# Design review of a minibinder against Lipoprotein

The target was Lipoprotein.

Target sequence: MKKLTTALLAAGLIISASACSAPAKLTTAETCDRLKIVVTDPSANAGKTGMVILGNKLRPLVGGASDEMKPAVQAILDYADENAKENPDSEKVAQLQAGYQKAGATFGQLCNN

Starting binder sequence: QEEILRLFMEALKKYQERVEEIMEEHEKKGLSLDSVYWRIIFAYNQFFIQFQQALDELEKQQQ

The predicted pose of the binder on its target:
Amino acid sequence: MKKLTTALLAAGLIISASACSAPAKLTTAETCDRLKIVVTDPSANAGKTGMVILGNKLRPLVGGASDEMKPAVQAILDYADENAKENPDSEKVAQLQAGYQKAGATFGQLCNN
Amino acid sequence: QEEILRLFMEALKKYQERVEEIMEEHEKKGLSLDSVYWRIIFAYNQFFIQFQQALDELEKQQQ
């Protein structure tokens, strides 16, 4: 009886801790601070592997990003995800490139307070 | 070898054109130096992404 009860409590605690990891929505300043780390990370210069790493860092940030910054975070992620593909579509890359440049403009406007 | 250099120079030229566009916008709109800096950081990252795409495409053609 003690072993079964202990196992139940331990399993419950582990599951509950994982379920509480979703953060509250970030402010614009907090979103900017996290993006500064991601966009200056030199690992992004490692080709397809770098694009995968960049996407993995941005994906959890999109959900928590401030409303002002969410389009910029999404644009960077979409560009990274397409460039991470084995066979990126050149027309789609060109379209996403414009979005990526716009994200740079948004970043420059909102993240230098 | 020569093809890799050519692809690098093509990507670099696009980066230089992008920097010129950023500087023209700065002149027109009076962007802060910090805004210009971050736009150039994005342009620099884009240069590496474009060059790596060109290298990947070249590798596929040489299989």
């Amino acid at each position: 009886m003690k072993k079964l009860t202990t196992a139940l409590l331990a399993a419950g605690l582990i599951i509950s801790a994982s379920a509480c990891s979703a953060p509250a929505k970030l402010t614009t300043a907090e979103t900017c601070d996290r993006l500064k780390i991601v966009v200056t990370d030199p690992s992004a210069n490692a080709g397809k592997t770098g694009m995968v790493i960049l996407g993995n860092k941005l994906r959890p940030l999109v959900g928590g990003a401030s409303d002002e910054m969410k389009p910029a975070v999404q644009a960077i992620l979409d560009y990274a995800d397409e460039n991470a593909k084995e066979n990126p579509d050149s027309e789609k890359v060109a379209q996403l490139q414009a979005g990526y440049q716009k994200a740079g403009a948004t970043f420059g406007q909102l993240c230098n307070n | 070898q020569e093809e890799i250099l050519r692809l690098f120079m093509e990507a670099l030229k696009k980066y230089q054109e992008r920097v010129e566009e950023i500087m023209e916008e700065h002149e027109k709109k009076g962007l802060s130096l910090d805004s210009v800096y971050w736009r150039i950081i994005f342009a620099y990252n884009q240069f590496f992404i474009q060059f790596q795409q060109a290298l990947d495409e070249l590798e596929k053609q040489q299989q």

All structures and effects on binding described here were computed with a model, and none was measured.

## The second helix and position 18 of the first

The first mutant was R39S+Q53T. In the starting design, which served as the initial reference, binder Arg39 rested on target Ala105, and binder Gln53 hydrogen-bonded to the backbone and side chain of target Asn83. The pair was predicted to be harmful and was dropped. Ser39 only grazed target Gly104 and Ala105, and Thr53 scarcely reached target Lys48 and Asn83. The shorter side chains probably left gaps, though the cost could not be divided between them.

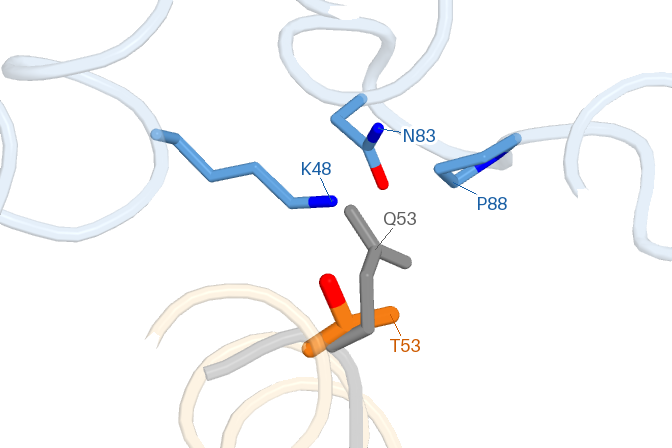
Q53T is shown with the old side chain in gray, the new one in orange, and target Lys48, Asn83 and Pro88 in blue. These views use one predicted model apiece and draw its polar contacts as dashes; only those that persist from model to model count as bonds in the text.

F42M+Q46I replaced a ring seated among target Val39, Ile76, Tyr100, Ala103, Gly104 and Phe107, and a glutamine that touched target Gln97 and Tyr100 and hydrogen-bonded to Gln101. The model rated the combination harmful, so the reference stayed. The binder shifted, with Met42 missing target Val39 and Phe107, and Ile46 touching target Gln101 without a hydrogen bond. A flexible methionine may have filled the ring's site poorly, but neither replacement was tested alone.

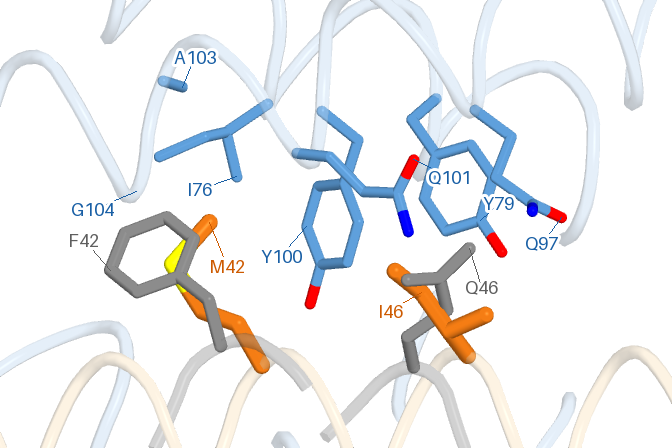
F42M+Q46I is shown with target Ile76, Tyr79, Gln97, Tyr100, Gln101, Ala103 and Gly104.

R18H+Q50L altered Arg18, which reached from the binder's first helix to target Gln101, and Gln50, which only brushed target Tyr79 and Gln97. This mutant was predicted to be harmful and was set aside. His18 and Leu50 kept much the same contacts, and binder Ser35 even gained a hydrogen bond to the backbone of target Gly108. The contacts did not explain the decline.

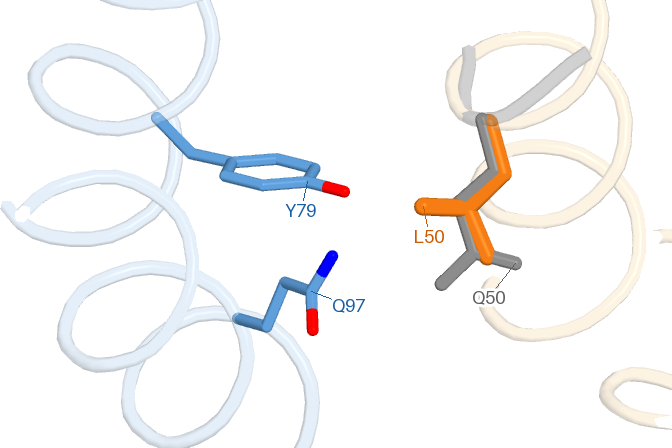
Q50L appears beside target Tyr79 and Gln97.

F42W enlarged the binder ring that lay in the pocket around target Val39, Ile76, Tyr100 and Phe107. The predicted effect was severely harmful, and phenylalanine was retained. The mutant could not be placed reliably on the target, so there were no new contacts to read. The pocket plausibly lacked room for tryptophan's two fused rings.

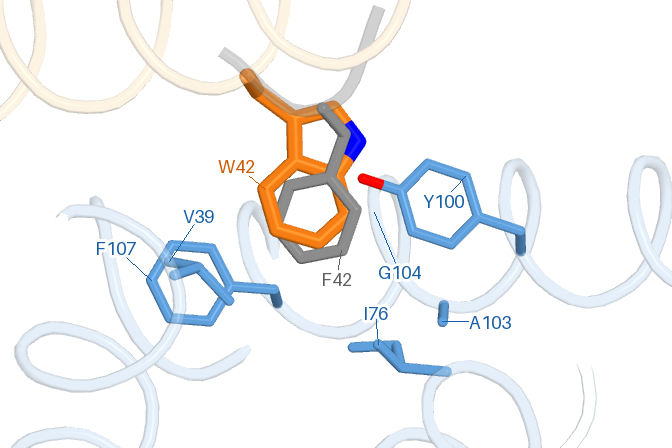
F42W is shown among target Val39, Ile76, Tyr100, Ala103, Gly104 and Phe107.

I49R put a long, charged side chain where binder Ile49 had touched target Met51, Tyr79 and Asn83. It came out as harmful in the prediction and was not kept. Arg49 formed hydrogen bonds to target Asn83 but left Tyr79, while binder Gln52, Gln53 and Asp56 each lost an interaction. The new bonds apparently did not make up for the loss of compact nonpolar packing and the disturbance farther along the helix.

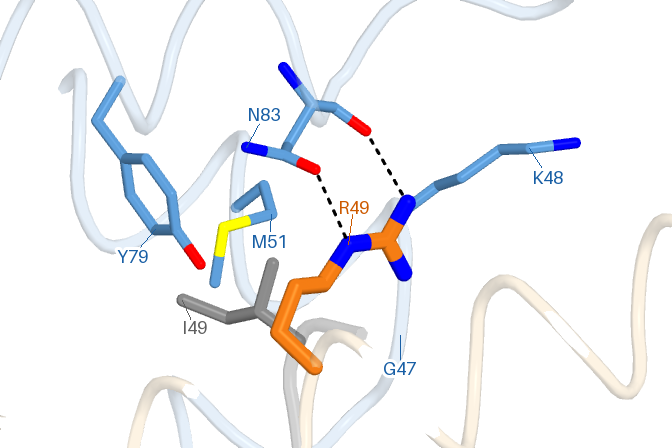
I49R is drawn with target Gly47, Lys48, Met51, Tyr79 and Asn83.

R18F+R39E exchanged the binder arginines that lay against target Gln101 and Ala105 for an aromatic residue and an acid, respectively. Together they were predicted to be harmful, leaving the reference unchanged. No trustworthy bound arrangement emerged. The shift toward negative charge may have mattered, but there were no contacts to support that or to single out either position.

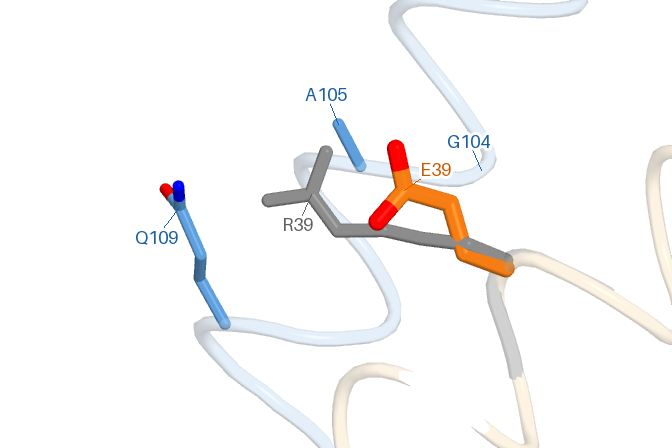
R39E is shown near target Gly104, Ala105 and Gln109.

I49M offered an unbranched, nonpolar side chain to the patch of target Met51, Tyr79 and Asn83 that isoleucine had covered. The model judged it harmful, and Ile49 stayed. The complex was too uncertain to interpret. Taken with the arginine result, this suggested that the site favored isoleucine's branched shape and that hydrophobicity alone was not enough.

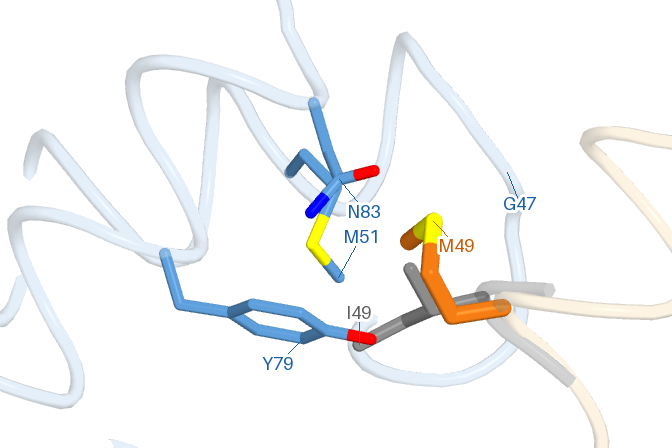
I49M appears with target Gly47, Met51, Tyr79 and Asn83.

## Around target Asn45 and Gly47

F48M replaced a binder ring that leaned on target Asn45. It was predicted to be helpful, and the mutant became the reference. Met48 kept that contact, while the binder's own Asn45 gained packing against target Asn45 and hydrogen bonds to both that residue and target Tyr100. Binder Asp34 drew away from target Asn112. The slimmer methionine probably let its neighbor settle closer, so the benefit may have arisen a helical turn away from the replacement.

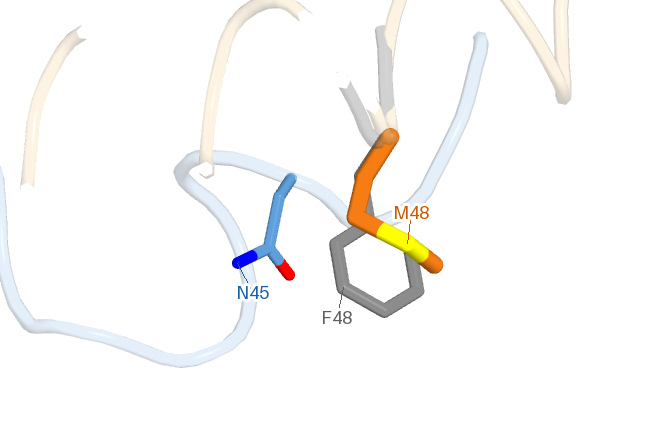
F48M is shown next to target Asn45.

N45E+K60E introduced two acids. Binder Asn45 had hydrogen-bonded to target Asn45, Tyr100 and the Val39 backbone, and binder Lys60 to target Asn87 and the Glu86 backbone. The prediction was strongly harmful, and the pair was rejected. The model found no dependable placement for this mutant. A charged glutamate cannot donate hydrogen bonds as asparagine does, and Glu60 may have been repelled by target Glu86, so either replacement could have been responsible.

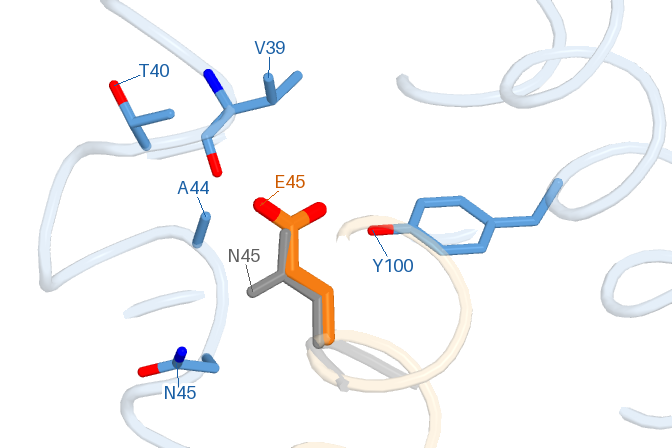
N45E, laid onto the earlier design's pose, is shown with target Val39, Thr40, Ala44, Asn45 and Tyr100.

In R18K+Q52E, the outgoing arginine had touched target Gln101, and the glutamine had lain against target Ala46 and Gly47 while hydrogen-bonding to the backbone of target Asn45 and Gly47. The computed effect was harmful, and neither replacement was carried forward. Lys18 still reached target Gln101, but Glu52 kept only its packing against target Gly47, and binder Asn45 lost its bond to target Tyr100. This stretch of target backbone seemed to prefer a neutral amide, although the lysine could also have contributed.

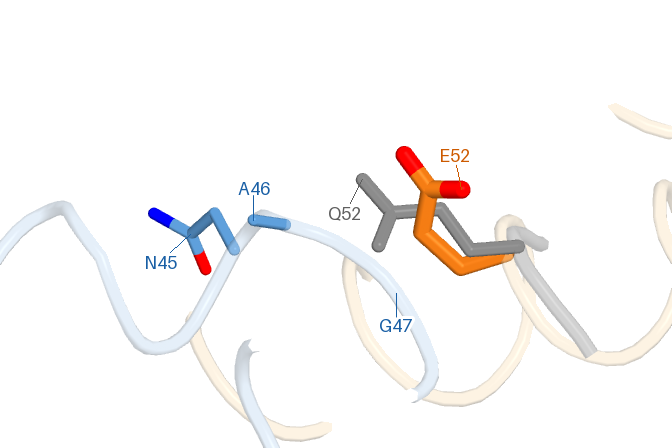
Q52E is drawn beside target Asn45, Ala46 and Gly47.

D34Q+Q52N neutralized an aspartate that skimmed target Asn112 and Asn113, and shortened the amide bonded to the backbone of target Asn45 and Gly47. The model found the pair helpful, and both entered the reference. Gln34 now lay against target Asn112, while Asn52 kept the backbone bond to target Asn45 and still touched Gly47. The gain may have come from longer reach at position 34, a less flexible amide at position 52, or both.

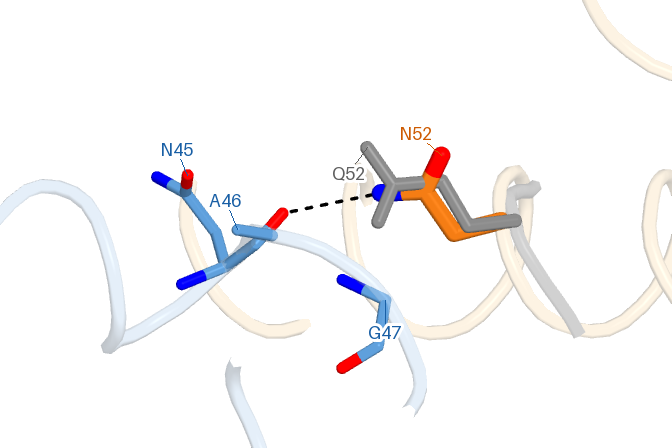
Q52N is shown with target Asn45, Ala46 and Gly47.

Q50E+Q53L changed two binder glutamines, Gln50 at the fringe of target Tyr79 and Gln97, and Gln53, which in this reference rested on target Pro88. Predicted to be helpful, the mutant took over as the reference. Glu50 hydrogen-bonded to target Gln97, and Leu53 nestled among target Gly47, Lys48, Met51 and Asn83. Binder Asp56 gained a bond to the backbone of target Lys48, although binder Asn45 and Ile49 gave up some contacts. Leucine plausibly covered a patch that threonine had been too short to fill, but its share could not be separated from that of Glu50.

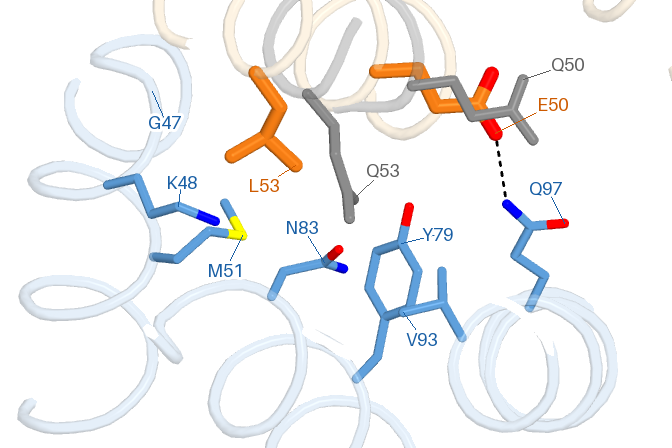
Q50E+Q53L appears with target Gly47, Lys48, Met51, Tyr79, Asn83, Val93 and Gln97.

## Along the target's C-terminal helix

R39Q removed the charge from the binder side chain lying over target Ala105. It was predicted to be harmless but brought no clear gain, so the reference kept arginine. Gln39 made the same contact, suggesting that reach mattered more here than positive charge.

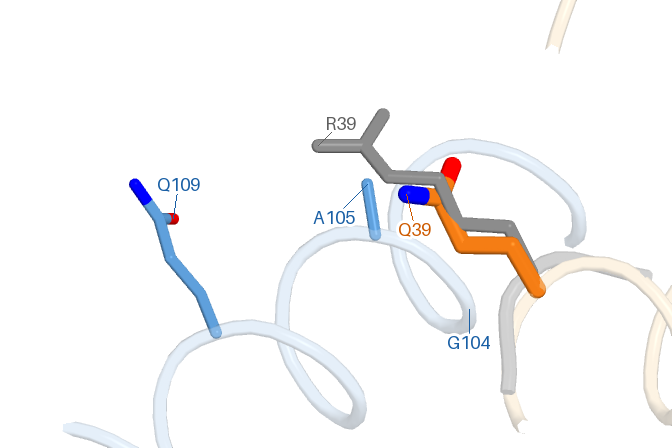
R39Q is shown beside target Gly104, Ala105 and Gln109.

Q34Y+Q46W installed two aromatic residues. By this stage binder Gln34 only lightly touched target Asn112 and Asn113, while binder Gln46 lay on target Tyr100 and hydrogen-bonded to Gln101. The model scored the mutant as harmful, and it was discarded. Tyr34 spread over target Gly108, Cys111 and Asn112 and bonded to the Cys111 backbone. Trp46 touched target Gln97 and Tyr100 but not Gln101, and binder Met48 parted from target Asn45. Bulk at either position may have unsettled the helix despite the added local contacts.

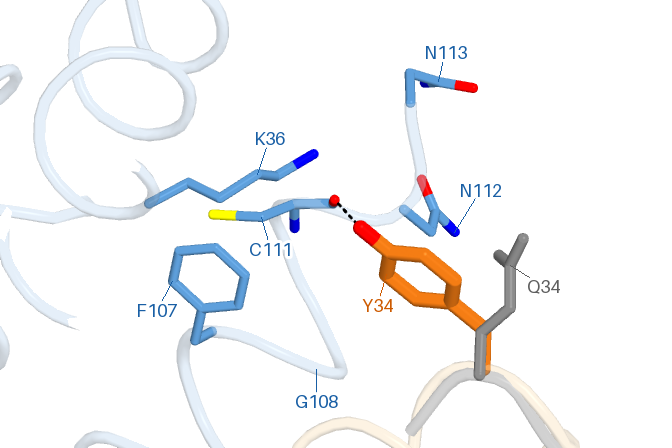
Q34Y is drawn with target Lys36, Phe107, Gly108, Cys111, Asn112 and Asn113.

F42V shrank the binder side chain that spanned the pocket from target Val39 and Ile76 to Tyr100 and Phe107. This was predicted to be very harmful, and Phe42 remained. Val42 reached only target Tyr100 and Gly104. Binder Trp38 also lost contact with target Thr40, and binder Gln46 lost its bond to target Gln101. Valine most likely left much of the pocket empty.

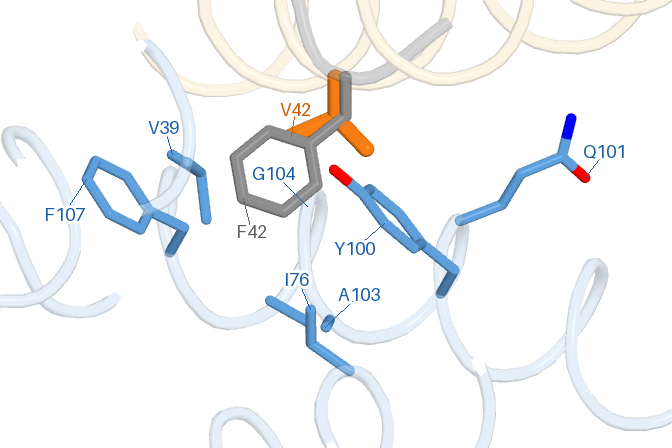
F42V is shown among target Val39, Ile76, Tyr100, Gln101, Ala103, Gly104 and Phe107.

R18N+R39F replaced binder Arg18, now in only marginal contact with target Gln97 and Gln101, and binder Arg39, still on target Ala105. A large harmful effect was predicted, and both arginines were kept. Asn18 hardly reached target Gln101, and Phe39 preserved the contact with target Ala105. Such modest differences did not account for the size of the loss.

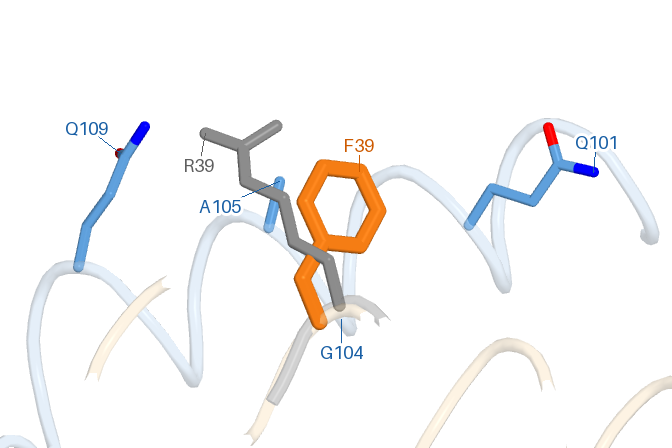
R39F appears near target Gln101, Gly104, Ala105 and Gln109.

Q46L put a nonpolar side chain in place of the glutamine that touched target Tyr100 and hydrogen-bonded to Gln101. The replacement was predicted to be helpful and was adopted. Leu46 fitted against target Tyr79, Gln97, Tyr100 and Gln101, and binder Asn45 gained packing and a hydrogen bond with target Tyr100. Covering the tyrosine rings and the carbon portions of the glutamines was probably worth more than the lost bond. Isoleucine and tryptophan had been tried here only alongside other replacements, so those results had not ruled out a hydrophobic residue.

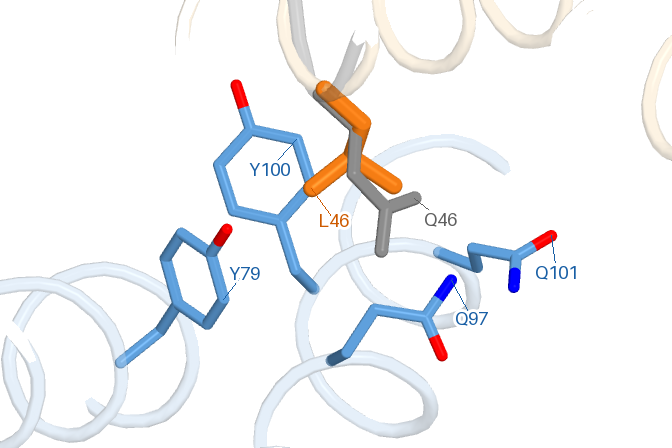
Q46L is shown with target Tyr79, Gln97, Tyr100 and Gln101.

## The interface as a whole

The best design carried D34Q+Q46L+F48M+Q50E+Q52N+Q53L. Its predicted binding was far better than that of the starting design, and its interface was modelled with confidence.

Final binder sequence: QEEILRLFMEALKKYQERVEEIMEEHEKKGLSLQSVYWRIIFAYNLFMIEFNLALDELEKQQQ

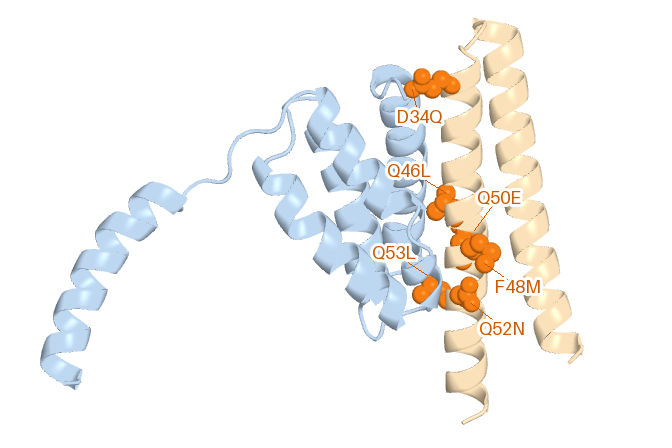
The final complex is shown with the target in pale blue, the binder in pale orange, and the side chains that differ from the start as orange spheres.

The predictions favored a stripe of well-fitted nonpolar side chains along the binder's second helix. Phe42 anchored it in the pocket lined by target Val39, Ile76, Tyr100, Ala103, Gly104 and Phe107. On one side, binder Trp38, which was never varied, covered target Lys36, Thr40, Phe107 and Gly108. On the other, branched aliphatic residues were preferred: Leu46 against target Tyr79 and Tyr100, Ile49 against target Met51 and Tyr79, and Leu53 against target Met51 and Asn83. Leu53 was supported only together with Glu50.

Beside that stripe, the model favored methionine over phenylalanine at binder position 48, and neutral amides facing the target's backbone. Binder Asn45 bonded to the backbone of target Val39, Asn52 to that of target Asn45, and Gln34 to that of target Cys111, though the evidence for each came from paired replacements. Binder position 39 accepted arginine or glutamine. Arginine remained the safest choice at binder position 18, since every pair that removed it fared worse.

The predictions argued most clearly against tryptophan or valine at binder position 42 and against arginine or methionine at 49. With the lesser certainty of paired changes, they also disfavored acids at 45, 52 and 60, large aromatics at 34 and 46 together, and removing Arg18 and Arg39 at once. Extra hydrogen bonds did not by themselves improve predicted binding, which seemed to depend more on each side chain fitting its site without disturbing its neighbors.